A surface that mixes greasy side chains, positive charges and exposed backbone sets a binder a chemical problem: it has to cover the nonpolar patches without stranding polar groups that were content in water. A nanobody faced such a site, built largely from loops and helices, on a pyridoxamine 5'-phosphate oxidase N-terminal domain-containing protein from Ilumatobacter.

Target sequence: MKLPEAYFDLLDAPVNGLLATVMSSGAPQVSPVWFLRDGDEILVSSVGGRLRERHVSANPSVAFTVVDPRNLMRYIEIRGTMTVTADPTASTRDAVCRKHGFEDGTAFDKPGTPRITLRLTPTFVVEH

Starting nanobody: DVQLVESGGGLVHPGGSLRLSCAASGRTFRMLPFGWFRQAPGKDREFVAAINPGGNYTYYADSVQGRFTISRDNDKNSVYLQMNSLKPEDTAVYYCAAGFGGIQGLLRELYAYWGRGTQVTVSS

Backbone model:
């Protein structure tokens, strides 16, 4: 599914998104994340083996919202499925960190930290 | 904990300039977004400007757009507000604020740490 070009300014800006996942209990969980738009998909870098990876692996249904920090009445909600892939060179971490104004993401990890890429494929979009 | 100390306030004529500084201490300075807020006597604290952790995304209240510039130096753990073309309406106590958890925005409720403020007075 295509993401609306009218929201690329927001999706490409170095702002937080809110990622909602489903816990093993069936309860929702939401947290702020840094993210990157890759065409019509959303990427999130995560440390492997953590809770978010487990929730997404068990239930790939997610929702993702970005609110315009300059106009809090404006936001986009993206629902879809999220997949997990290895990121052995931490390329997603580095690209997301560069979006946010850092040279790369090496300062955020201890050496040897395993990185994964969470990829959201949209199935439904709400523009507001 | 993050501790914030503002400096650089003072008295200036209309049309003049001031540069405010916010010295921050704490392990996670470069991970935090920062904002400047101001409070005039008898008014609520209002948003002035904000900057993301990496320093490449800034945003401003309409009333200061084009006159004020927020910046940061992550090596010096400092945030700055360059105020140009000052008007009597800019008279206020100016506060530096840091976001908690990396979240940024216009609302003061998104900021967990606050300085004590520095007075700016624009008067002929």
């Amino acid at each position: 599914m295509k993401l609306p070009e009218a929201y690329f300014d927001l999706l490409d800006a170095p702002v937080n998104g809110l990622l909602a996942t489903v816990m093993s209990s069936g309860a929702p969980q939401v947290s702020p994340v840094w993210f990157l738009r890759d065409g019509d998909e959303i990427l999130v870098s995560s440390v492997g083996g953590r809770l978010r990876e487990r929730h997404v692996s068990a239930n790939p249904s997610v929702a993702f919202t970005v609110v315009d920090p300059r106009n809090l009445m404006r936001y986009i909600e993206i629902r879809g499925t999220m997949t997990v892939t290895a990121d052995p060179t931490a390329s997603t971490r580095d690209a997301v960190c560069r979006k946010h104004g850092f040279e790369d993401g090496t300062a955020f990890d201890k050496p040897g930290t395993p990185r994964i890429t969470l990829r959201l494929t949209p199935t439904f979009v709400v523009e507001h | 904990d993050v501790q914030l100390v503002e400096s650089g306030g003072g008295l200036v004529h209309p049309g003049g300039s001031l540069r405010l500084s916010c010295a921050a201490s704490g392990r996670t300075f470069r991970m935090l977004p920062f904002g400047w807020f101001r409070q005039a006597p008898g008014k609520d604290r209002e948003f002035v400007a904000a900057i993301n952790p990496g320093g490449n995304y800034t945003y401003y209240a309409d009333s200061v757009q084009g006159r004020f510039t927020i910046s940061r130096d992550n090596d010096k753990n400092s945030v700055y507000l360059q105020m140009n073309s000052l008007k009597p309406e800019d008279t206020a106590v100016y506060y530096c604020a840091a976001g908690f958890g990396g979240i940024q925005g216009l609302l003061r409720e998104l900021y967990a740490y606050w300085g004590r403020g520095t007075q700016v007075t624009v008067s002929s």

All structures and outcomes here came from computation, and none was measured in an experiment. Residues are numbered sequentially along each chain, without an antibody numbering scheme. Mutations are always in the nanobody, and each variant was built on and compared with the baseline, the best design up to that point.

## Variant 1: N52V and L107V

In the binder's CDR2, Asn52 donated a hydrogen bond to the backbone of target His100, while Leu107 in CDR3 rested against target Leu72. With valine at both positions, the modelled interaction got much weaker, and no reliable binding arrangement emerged. Valine's side chain cannot form that hydrogen bond, a plausible cause, although the shorter residue at 107 may have contributed.

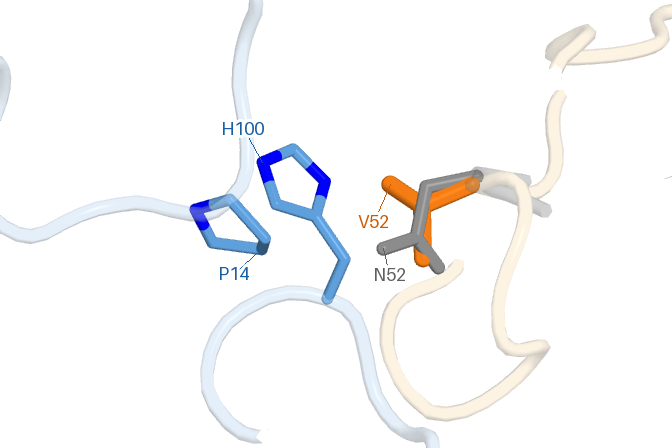
N52V near target Pro14 and His100, with the old side chain in gray, the new one in orange and target residues in blue. These views use one predicted model apiece and draw its polar contacts as dashes; some don't hold up in repeat predictions, and the text doesn't count them.

## Variant 2: P53A and N56T

Both mutations fell in CDR2. Pro53 lay against target Trp34 and Phe102, and Asn56 hydrogen-bonded to the backbone of target Lys99 while touching target Gly101. The result was a large predicted loss, with the nanobody's placement uncertain. Threonine is polar but shorter than asparagine and may not have reached the backbone. Removing proline could also have loosened the loop.

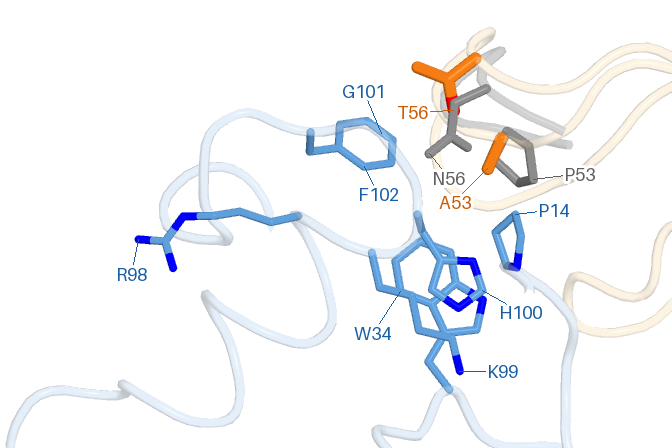
N56T and P53A, with target Trp34, Phe102 and the stretch from Arg98 to Gly101.

## Variant 3: N56L and L107F

Leucine replaced the binder's Asn56, the partner of target Lys99 and Gly101, and phenylalanine replaced Leu107 beside target Leu72. The pair was predicted to destabilize the complex severely, leaving no trustworthy model of the contacts. Leucine is close to asparagine in size but lacks its amide, which suggests that filling the space at 56 was not enough. The new ring at 107 could not be excluded as a cause.

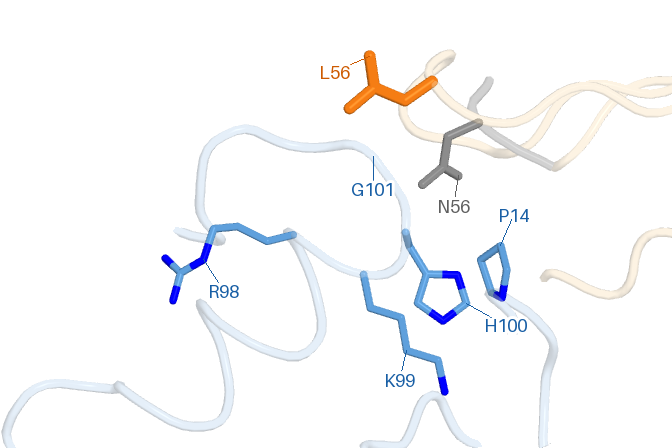
N56L beside target Lys99, His100 and Gly101.

## Variant 4: G102Y and L107M

In CDR3, Gly102 only grazed target Asn16, and Leu107 supplied the contact with target Leu72. The modelled interaction stayed about the same, so the baseline was kept. Tyr102 settled against target Trp34, while Met107 found no consistent partner. A gain may have offset a loss, or neither contact mattered much.

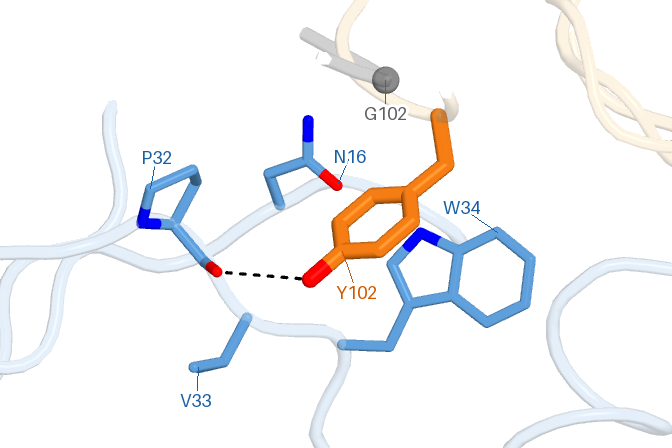
G102Y with target Asn16, Pro32, Val33 and Trp34.

## Variant 5: N52R and Y57R

Arginine went into two CDR2 positions: Asn52, which bonded to the target's His100 backbone, and Tyr57, whose ring spread across target Ala13, Pro14, Val15, Pro69 and Arg70. The predicted loss was large, and the complex could not be modelled with confidence. Long, charged side chains probably suited neither a close backbone contact nor a mostly nonpolar patch, especially with target Lys99 and Arg70 nearby.

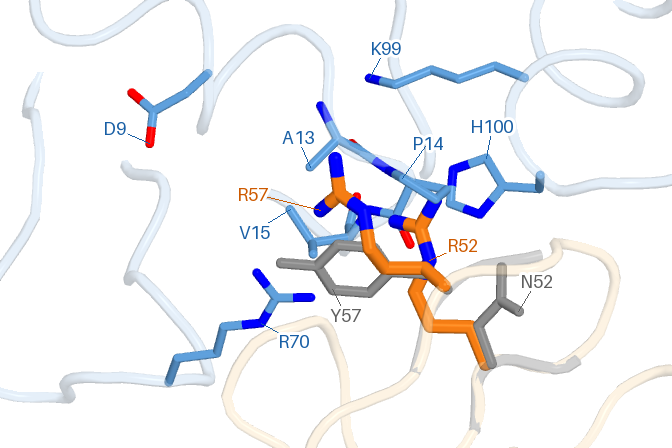
Y57R and N52R laid onto the baseline's pose, near target Pro14, Arg70, Lys99 and His100.

## Variant 6: N56M and L107A

This variant exchanged the binder's Asn56, bonded to the target's Lys99 backbone, for methionine and trimmed Leu107, the neighbor of target Leu72, to alanine. The modelled interaction weakened sharply, and no convincing pose remained. All three replacements of Asn56 had now coincided with large predicted losses. That pointed to a need for its amide, though each had come with a second mutation.

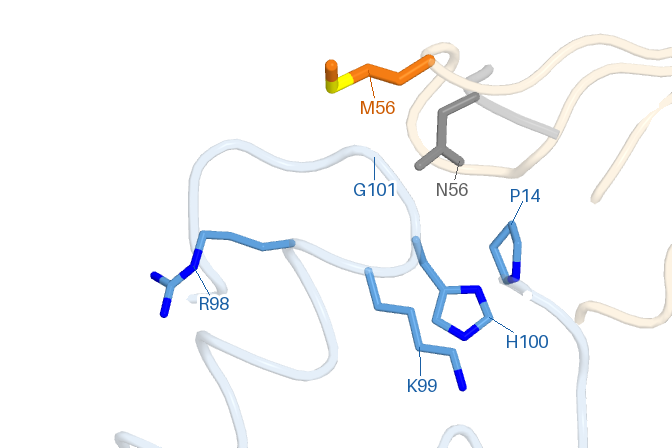
N56M next to target Lys99, His100 and Gly101.

## Variant 7: P53A and L107I

Alanine again replaced the binder's Pro53, which touched target Trp34 and Phe102, this time with isoleucine replacing Leu107 at target Leu72. Predicted binding was essentially unchanged, and the baseline stood. Ala53 kept only the Phe102 contact, and Ile107 made no lasting one. The Leu72 contact therefore looked dispensable, and the tolerance of P53A made N56T the likelier culprit in variant 2.

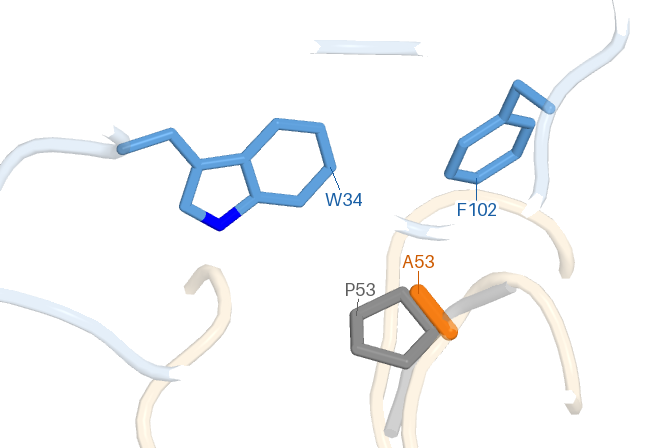
P53A facing target Trp34 and Phe102.

## Variant 8: Y57S and L106D

The binder's Tyr57 covered target Ala13 through Val15 along with Pro69 and Arg70, whereas Leu106 in CDR3 merely brushed those last two. Together the mutations were predicted to destabilize the complex greatly, and no dependable pose was found. Serine could hardly have covered the same surface as tyrosine. Any attraction between the new aspartate and target Arg70 apparently did not compensate.

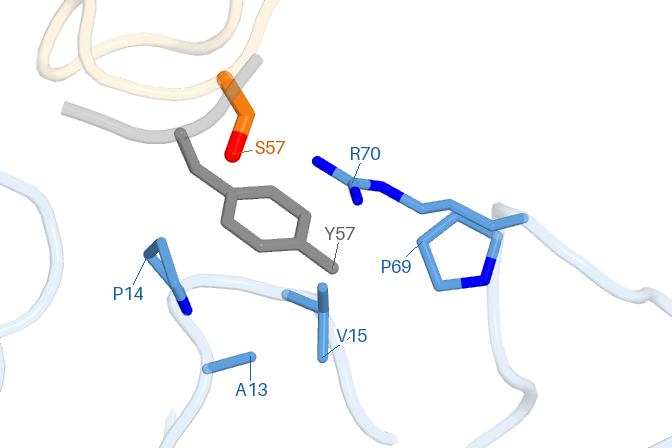
Y57S with target Ala13, Pro14, Val15, Pro69 and Arg70.

## Variant 9: P53F and G55S

Phenylalanine took the place of the binder's Pro53 against target Trp34 and Phe102, and serine replaced Gly55, which had slight contact with target His100. The modelled interaction became far weaker, with no clear placement for the nanobody. The large ring may have crowded the target's aromatics, or the CDR2 turn may have needed a backbone shape that glycine adopts most easily.

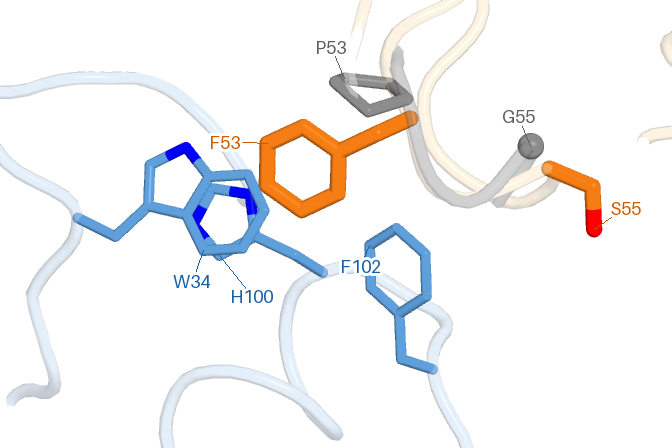
P53F and G55S laid onto the baseline's pose, beside target Trp34, His100 and Phe102.

## Variant 10: T58S and G102L

Thr58 in CDR2 used its backbone to hydrogen-bond with target Arg70, and Gly102 in CDR3 made only glancing contact with target Asn16. This pair brought a predicted gain and became the new baseline. Ser58 had no persistent target contact, but Leu102 nestled against target Pro32, Val33 and Trp34. Burying that nonpolar surface is the likelier explanation, though neither mutation was tested alone. Tyrosine had reached Trp34 without a net gain, so leucine's shape may have mattered.

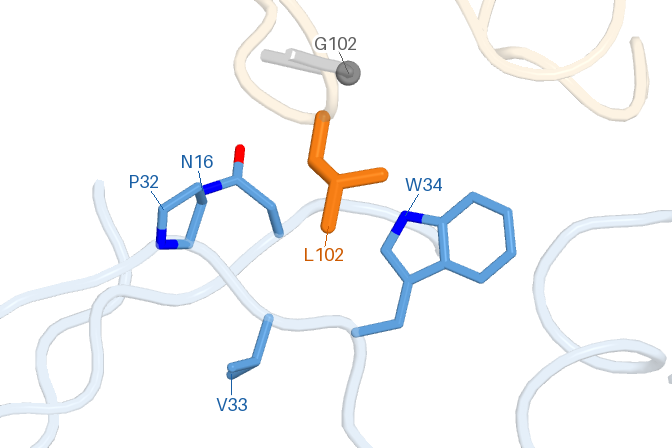
G102L with target Asn16, Pro32, Val33 and Trp34.

## Variant 11: P53S and Q104F

On the new baseline, the binder's Pro53 still met target Trp34 and Phe102, while Gln104 in CDR3 skimmed target Pro14, Val15, Asn16 and Pro69. The substitutions weakened the modelled interaction. Ser53 retained only Phe102, and Phe104 did little more than graze target Pro14. Since alanine at 53 had given up Trp34 without an overall penalty, the cost may have come from trading glutamine for a largely unused ring.

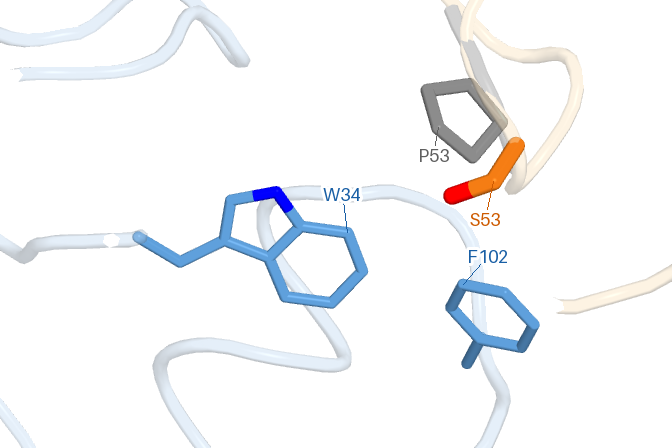
P53S near target Trp34 and Phe102.

## Variant 12: R30L and G105Y

Both original binder residues had marginal contacts, Arg30 in CDR1 with target Phe102 and Gly105 in CDR3 with target Pro69. Changing them gave a predicted loss. Leu30 made fuller contact with target Phe102, and Tyr105 still scarcely reached Pro69. These contacts do not explain the result, though losing glycine might have strained CDR3.

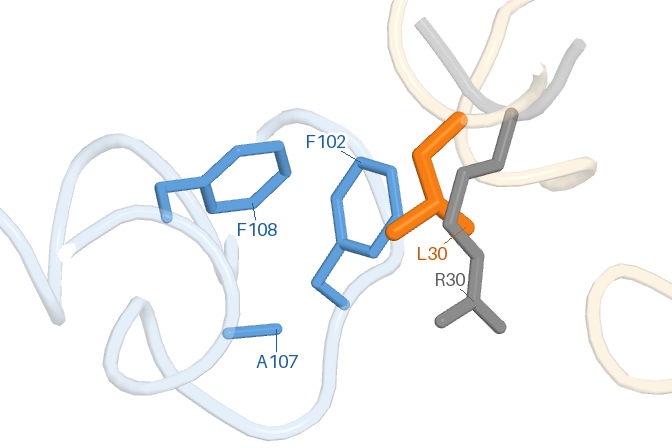
R30L with target Phe102, Ala107 and Phe108.

## Variant 13: P53I and Y57V

Branched aliphatic residues replaced the binder's Pro53, next to target Trp34 and Phe102, and Tyr57, which in this baseline lay over target Ala13, Pro14 and Val15. The complex was predicted to be much less stable, and its geometry was unresolved. Valine, like arginine and serine before it, lacked tyrosine's broad, flat face. Isoleucine may also have fitted poorly at 53.

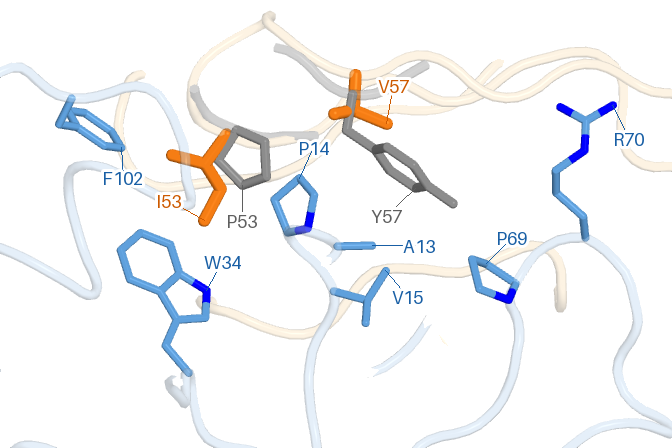
Y57V and P53I, with target Ala13, Pro14, Val15, Trp34 and Phe102.

## Variant 14: P53N and G99N

Asparagine replaced both the binder's Pro53, against target Trp34 and Phe102, and its Gly99, a CDR3 residue with no regular target contact. The modelled interaction got much stronger, and both mutations joined the baseline.

Asn53 kept both aromatic neighbors, and Asn99 still had no steady partner on the target. The differences appeared elsewhere. The backbones of binder Gly101 and Leu102 formed hydrogen bonds to target Asn16, and binder Tyr57 regained target Pro69. Meanwhile, binder Leu102 left target Trp34 and binder Ile103 left target Pro32. This suggests that CDR3 shifted into a more favorable position, but which asparagine was responsible remained unknown.

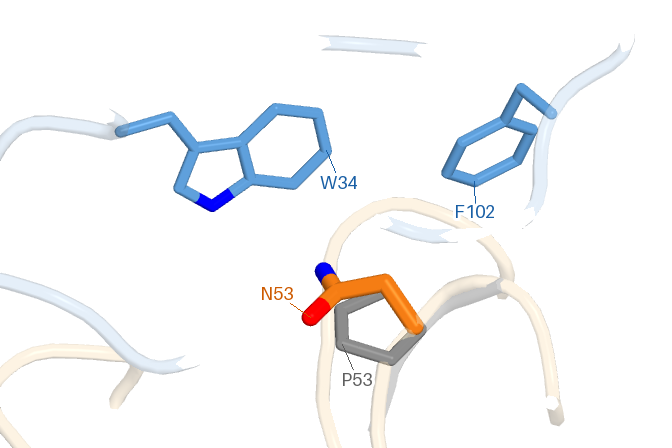
P53N alongside target Trp34 and Phe102.

## Variant 15: G101A and L110Y

The binder's Gly101 now bonded through its backbone to target Asn16, and Leu110, farther along CDR3, lightly touched target Leu72. A large predicted loss followed, with no credible pose, so neither mutation was kept. Alanine retains the same backbone groups, but its methyl may have obstructed the approach to Asn16 or altered the loop. The bulkier Tyr110 could also have been responsible.

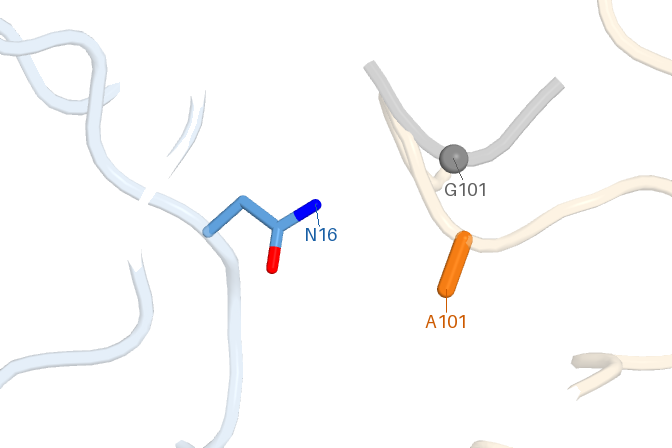
G101A next to target Asn16.

## What the predictions favor

The best design overall was variant 14, carrying P53N, T58S, G99N and G102L. It showed a large predicted gain over the start, with a confidently modelled interface.

Final nanobody: DVQLVESGGGLVHPGGSLRLSCAASGRTFRMLPFGWFRQAPGKDREFVAAINNGGNYSYYADSVQGRFTISRDNDKNSVYLQMNSLKPEDTAVYYCAANFGLIQGLLRELYAYWGRGTQVTVSS

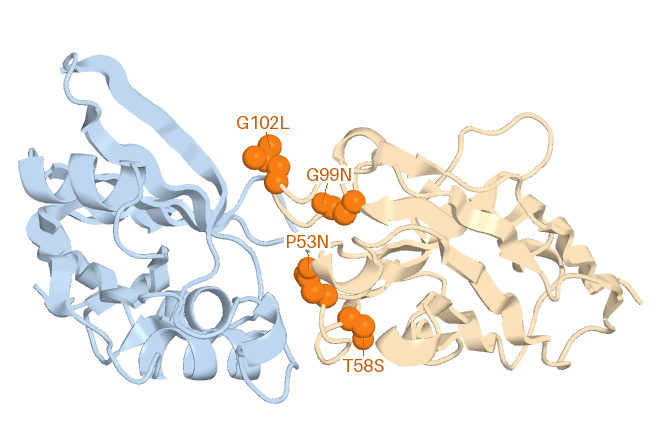
The whole final complex, with the target in pale blue, the binder in pale orange and side chains that differ from the start as orange spheres.

In CDR2, the predictions favored compact polar groups facing the target's exposed backbone. Binder Asn52 and the Gly54 backbone bonded to target His100, and binder Asn56 to target Lys99. Next to them, aromatic rings covered the target's loops, with Tyr57 over Ala13, Pro14, Val15 and Pro69, and Tyr59 over Pro69 and Arg70. Binder position 53 accommodated proline, alanine or asparagine beside target Phe102, while Met31 in CDR1 rested on target Phe108.

In CDR3, the favored arrangement combined hydrogen bonds to target Asn16, from the Gly101 and Leu102 backbones and from Gln104, with aliphatic packing. Binder Leu102 met target Leu18 and Pro32, Ile103 also met Leu18, and Leu106 lay against target Arg70. The contact between binder Leu107 and target Leu72 appeared less important.

Because mutations came in pairs, the cautions are inferences. The predictions argued against replacing the binder's amides at 52 and 56, removing the ring at 57, putting large hydrophobic residues at 53, or adding side chains to the glycines at 55, 101 and 105. They favored a binder that meets this target's backbone with short hydrogen-bonding groups and places nonpolar bulk where there is a surface to receive it.